Biochemist: The target is an Imm26 family immunity protein from Flavobacterium, possibly a single domain of it: MHKIQLGSIIEIELADSQFAYGCKFDSIIVGIYKIISSNKLQISDIILNQISVYIAIDNSYLKKRPFKIIGKINLLNDEIYPPDLAWYAEWLPEDSLKRSTIRNKKGKTEYTNKEYYISLVKKGLVMNVFNRPEYLSLWLIDNLNNWPNYEIPLE

The starting minibinder is: MDEKQRISDDTWLLINMSALQVMREYPKESPEALRQIGEEVKELFREMLPPELAELLADALSAQVDAMIEAGVTSKSDLYQFIYNMLEARRV

Computed backbone of the complex, before any changes:
Amino acid sequence: MHKIQLGSIIEIELADSQFAYGCKFDSIIVGIYKIISSNKLQISDIILNQISVYIAIDNSYLKKRPFKIIGKINLLNDEIYPPDLAWYAEWLPEDSLKRSTIRNKKGKTEYTNKEYYISLVKKGLVMNVFNRPEYLSLWLIDNLNNWPNYEIPLE
Amino acid sequence: MDEKQRISDDTWLLINMSALQVMREYPKESPEALRQIGEEVKELFREMLPPELAELLADALSAQVDAMIEAGVTSKSDLYQFIYNMLEARRV
């Protein structure tokens, strides 16, 4: 597995010369800031935005286009760690619920109770996996500013 | 089980989530869909696992897909359960 420093700020070139930004929170989680910009931003402007979406992605993809590491911030335990994140596949919601799997803030996968799991999913605190950078670009354009936006939410 | 045949928690999670994403791309259940899912998931194994383990799991997955098709079973849920269980048995 390729190493990328925690707190790395990642610039993501989207379609039509737009940019999104993420922060590397743990070994597979990148949090995406709630901003899409026509201009490249400085880190000091990027970090003023809240994290809207969390993605699960292998480091090998982050070293290639459309990703570019542009700097690093200092993570703090209580404010910069990702929240607990649900393993949720919207197209198979019953299977996801049956497993009630989360990645906790210490970066470990565990099973949890259904009530807590559902609370995370309803808040949009889920891991979104992307192994095709072009799909991430389109998905961010459609989803970053109105997340969560499930069509079939858990009850 | 040999330490070399173990899968880290990170890798286990990424492969499982990626396999679900592959299955989303094939919404209809058919023998052809199962074969395509199998081929794409084998590529995930080759990208993310050590070569010997990747081929071991790829062989097992191919055999499962073939057996399911011969039995007239095209359930994506059954195939995913097989993949999940195979990987879980090796999770650190």

Structural biologist: All structures and binding outcomes here come from computed models of the complex, not from measurements.

Biochemist: Is predicted binding better after R91I, or not?

Structural biologist: Not. It's worse. R91, in a binder loop, only grazes the target's T109 and Y111, and isoleucine makes no lasting contact. Such faint contacts don't readily explain the loss.

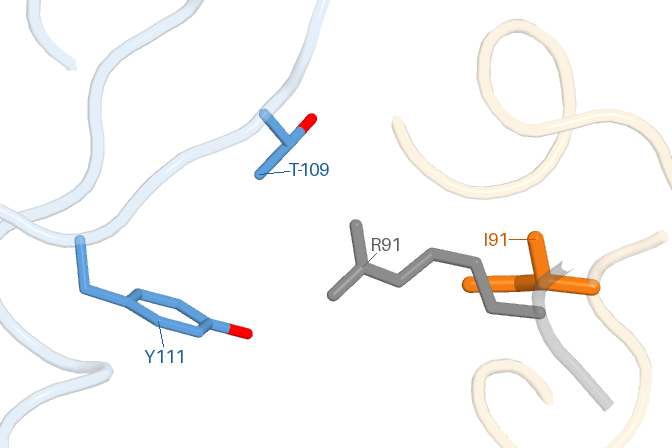
R91I near target T109 and Y111, with the old side chain gray, the new one orange and target residues blue. Throughout, dashed lines are the polar contacts of just the one model drawn; the text follows the consensus of the predictions, so the two can differ.

Biochemist: Is L44I, in helix 2, expected to be neutral?

Structural biologist: No, it's detrimental in the model. Either side chain just brushes the target's N131, and binder Q21 even gains a hydrogen bond to the backbone of target V129. The contacts leave the decline unexplained.

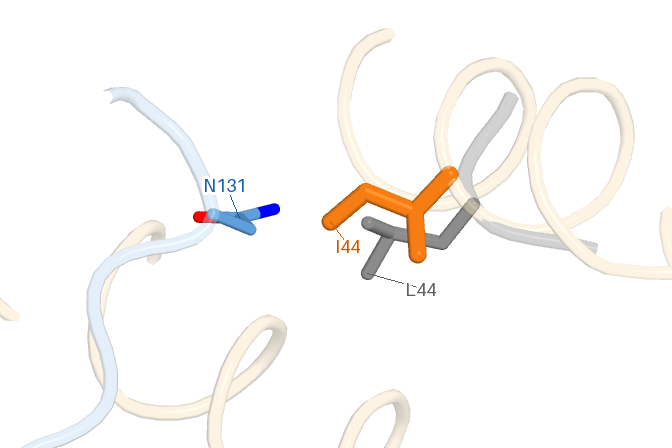
L44I beside target N131.

Biochemist: Does D10N make a stronger or weaker predicted binder than the best design so far?

Structural biologist: A far weaker one. On helix 1, D10 hydrogen-bonds to the target's S27, rests against I28 and forms a salt bridge with R103. Asparagine keeps all three partners, but the bridge becomes a hydrogen bond, suggesting that the negative charge is what matters.

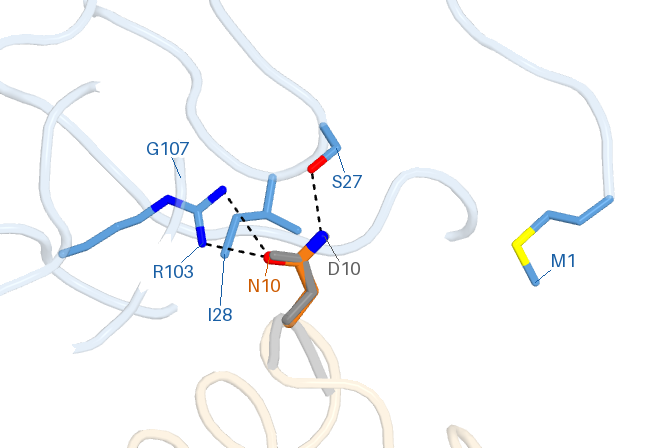
D10N with target S27, I28 and R103.

Biochemist: What's the predicted verdict on L20R: tighter, looser or the same?

Structural biologist: Looser. L20, on helix 1, lies against the target's W87 and makes a backbone hydrogen bond to W91. Arginine keeps W87 and trades the W91 bond for a salt bridge with D95 and a hydrogen bond to S96. It also approaches the target's positive R99, and that repulsion may help outweigh the gains.

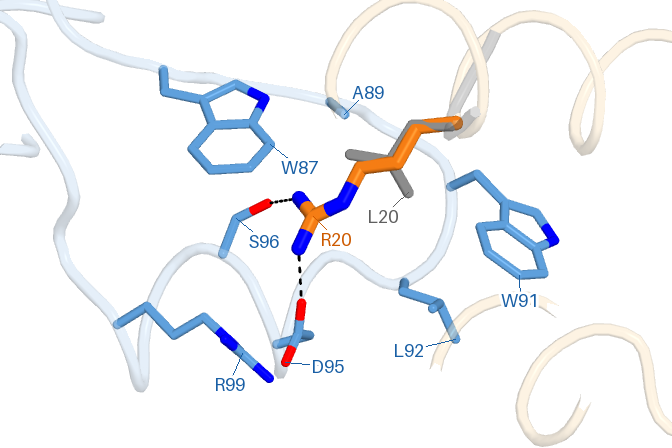
L20R among target W87, W91, D95, S96 and R99.

Biochemist: Would M17L be a step backward?

Structural biologist: Yes, predicted binding worsens. Both residues reach from helix 1 to the target's W87, M127 and V129. With the partners unchanged, I can only infer that flexible, unbranched methionine fits this hydrophobic patch better.

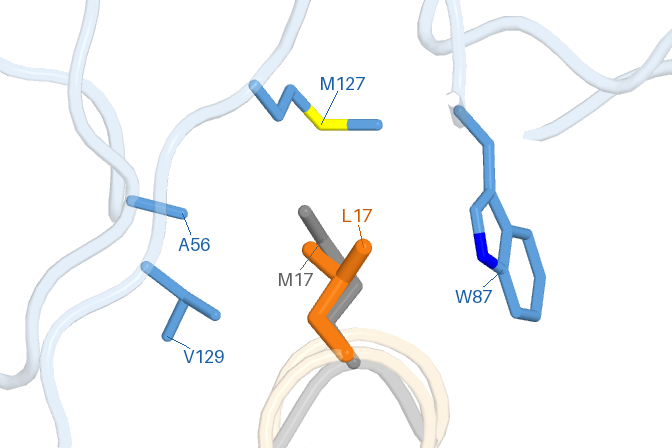
M17L against target W87, M127 and V129.

Biochemist: Does D9E improve modelled binding, or not?

Structural biologist: It doesn't; it's worse. D9, early in helix 1, nestles against the target's T109 and hydrogen-bonds to both its side chain and backbone. Glutamate keeps those bonds but leans on K108 instead. Its extra carbon may spoil a close fit.

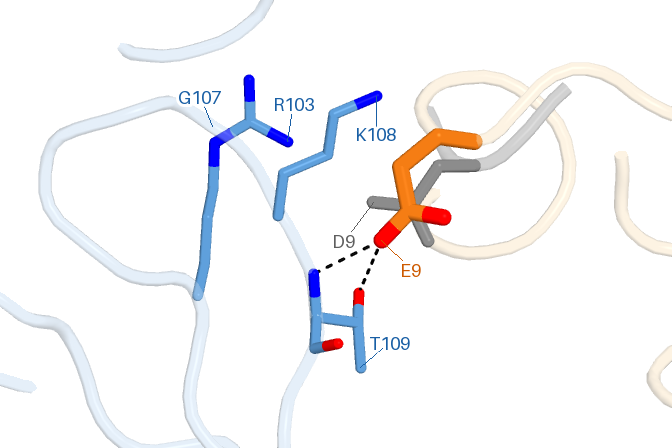
D9E beside target K108 and T109.

Biochemist: Is L14K a neutral change for binding?

Structural biologist: No, it's predicted to be highly detrimental. L14, on helix 1, sits among the target's I28, A56, I57 and D58. Lysine forms a salt bridge with D58 but gives up A56 and I57. Binder D10 also loses I28 and M17 loses M127, although Y84 settles against target Y111. A charge probably cannot replace the hydrophobic packing here.

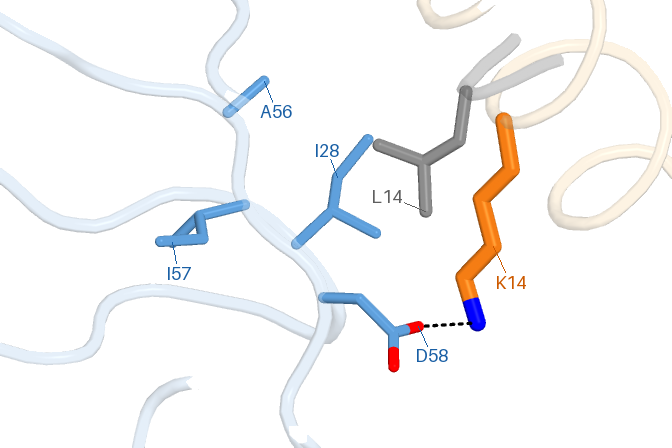
L14K among target I28, A56, I57 and D58.

Biochemist: Is the N16S variant expected to bind more strongly or more weakly?

Structural biologist: More weakly. N16, on helix 1, lies against the target's W87, whereas serine hydrogen-bonds to it. Binder Q21 gains a bond to the target's V129 backbone, but the bonds from L20 to target W91 and Y84 to target Y111 disappear. The smaller residue may support this region less well.

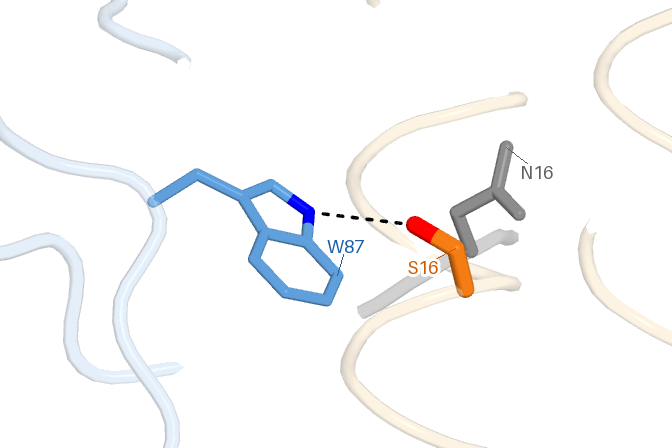
N16S beside target W87.

Biochemist: And Y84D: tighter, looser or the same?

Structural biologist: Looser, by prediction. From helix 4, Y84 contacts the target's W87 and R99 and hydrogen-bonds to Y111. Aspartate hardly reaches R99, so the ring's size and reach seem more useful than an opposite charge. Binder Y80 picks up target L92, while L20 loses its bond to W91.

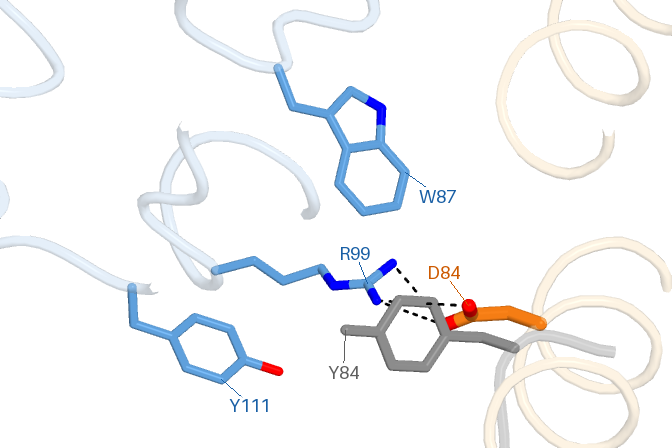
Y84D with target W87, R99 and Y111.

Biochemist: Would S18H set this binder back?

Structural biologist: No, it's a predicted step forward. S18, on helix 1, only skims the target's V129 and N131. Histidine makes two hydrogen bonds with N131, one involving backbone, and binder M48 now meets target D58. Those gains apparently outweigh losing W12's contact with target T109, L20's bond to W91 and E40's salt bridge with R132. S18H is carried forward.

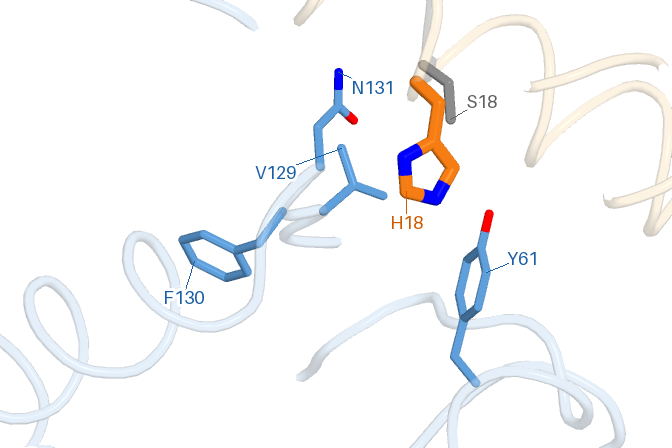
S18H near target V129 and N131.

Biochemist: With M48L added, is predicted binding better, or not?

Structural biologist: Better, yes. Both residues rest against the target's D58 from helix 2, so the contacts don't reveal why. Leucine's less flexible side chain may be cheaper to hold in place. This candidate, with S18H/M48L, becomes the best design so far.

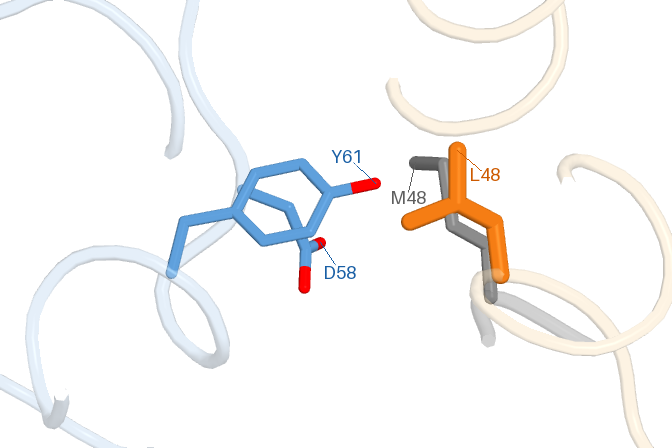
M48L near target D58 and Y61.

Biochemist: Is L13V neutral on that background?

Structural biologist: No, it's detrimental in the model. L13, on helix 1, touches the target's W87, R103 and M127. Valine swaps R103 for I28, and binder D9 loses its bond to the target's T109 backbone. Valine may be too short, and it also favors helices less.

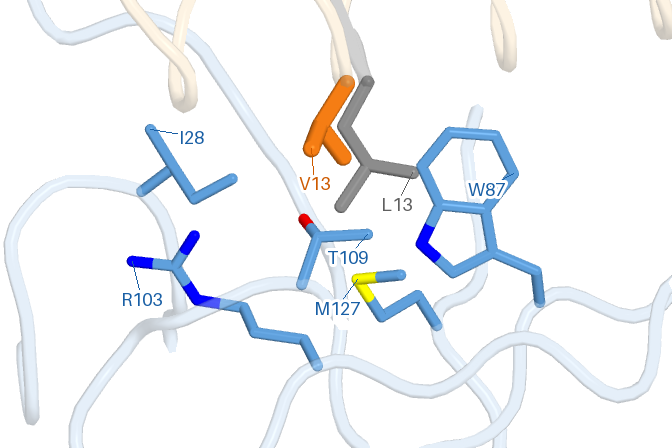
L13V among target I28, W87, R103, T109 and M127.

Biochemist: Does L44N give a stronger or weaker predicted binder?

Structural biologist: A much weaker one. Both residues make only glancing contact with the target's Y61, yet binder H18 loses its contact with target V129 and its backbone bond with N131. Since isoleucine also does worse here, leucine's shape and hydrophobicity may both support the binder's own packing.

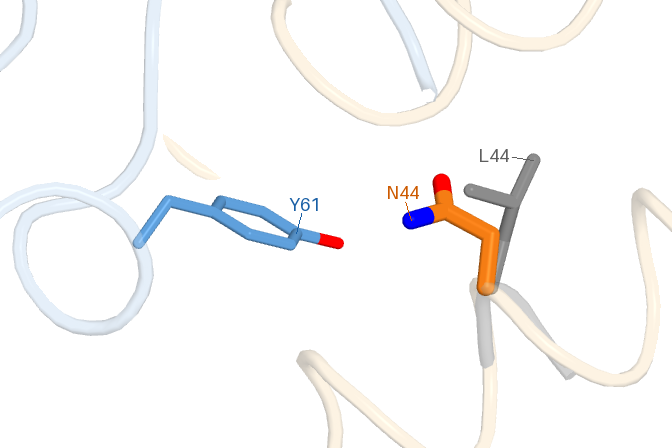
L44N beside target Y61.

Biochemist: What's the verdict on E25L?

Structural biologist: About the same predicted binding. In the best design so far, E25 on helix 1 only brushes the target's N131 and Y135. Leucine holds no contact, and binder H18 slips off target V129. The position seems peripheral, and E25 stays.

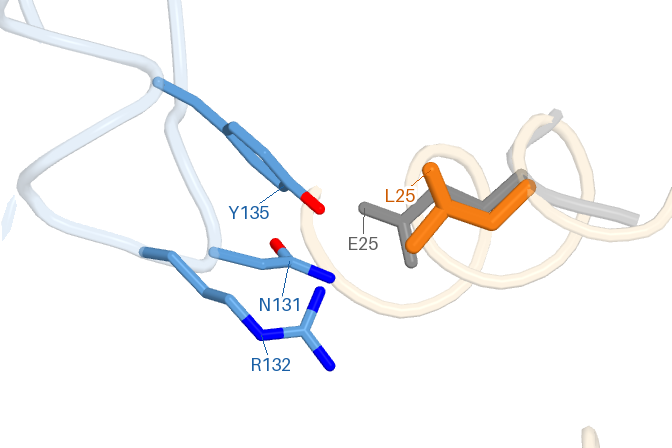
E25L near target N131, R132 and Y135.

Biochemist: Would Q21Y be a step backward?

Structural biologist: No, the prediction is more like standing still. Q21, on helix 1, touches the target's V129, and tyrosine extends that to F130, N131 and Y135. The broader contact brings no clear benefit, for no evident reason, so Q21 stays.

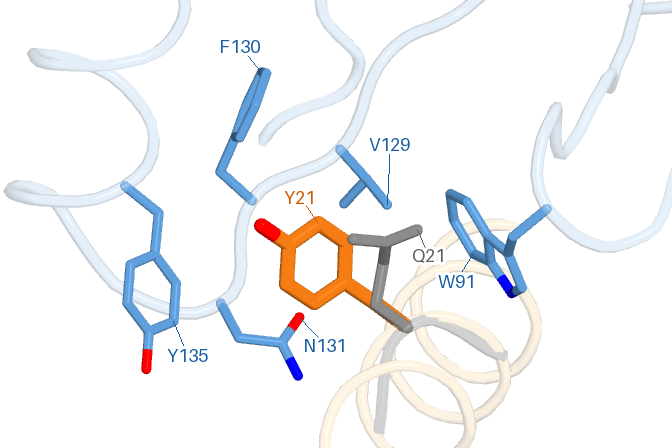
Q21Y with target V129, F130, N131 and Y135.

Biochemist: Which design is best overall?

Structural biologist: The S18H/M48L candidate, predicted to bind far better than the starting design, with a confidently modelled interface: MDEKQRISDDTWLLINMHALQVMREYPKESPEALRQIGEEVKELFRELLPPELAELLADALSAQVDAMIEAGVTSKSDLYQFIYNMLEARRV

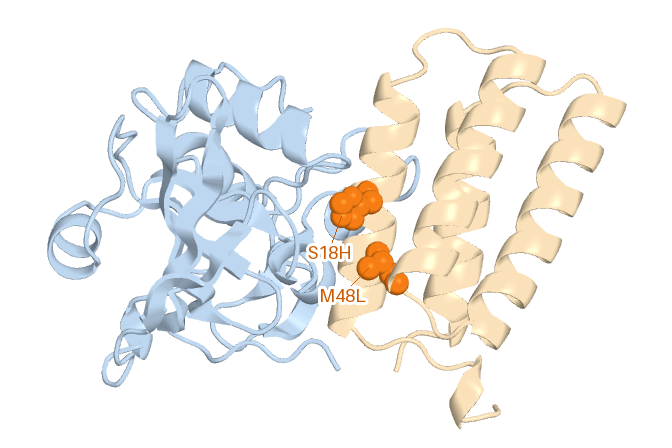
The final complex, with the target pale blue, the binder pale orange and the side chains changed from the start as orange spheres.

Biochemist: So what does this target want from a binder?

Structural biologist: The predictions favor an interface carried mainly by helix 1. Its hydrophobic center is L13 and M17 against the target's W87 and M127, L14 among I28, A56 and I57, and L20 beside W91, with N16 also against W87. Around that, they favor a short aspartate at binder position 9 for target T109, a negative charge at 10 for R103, and histidine at 18 for N131. Beyond helix 1, they prefer leucine at 44 and 48, tyrosine at 84 to reach target W87 and Y111, and arginine over isoleucine at 91.

They disfavor neutralizing D10, putting a positive charge at 14 or 20, making 44 polar, or shrinking 13, 16 or 84. Even conservative substitutions at 9, 17 and 44 cost predicted binding, while 21 and 25 tolerate the ones tried.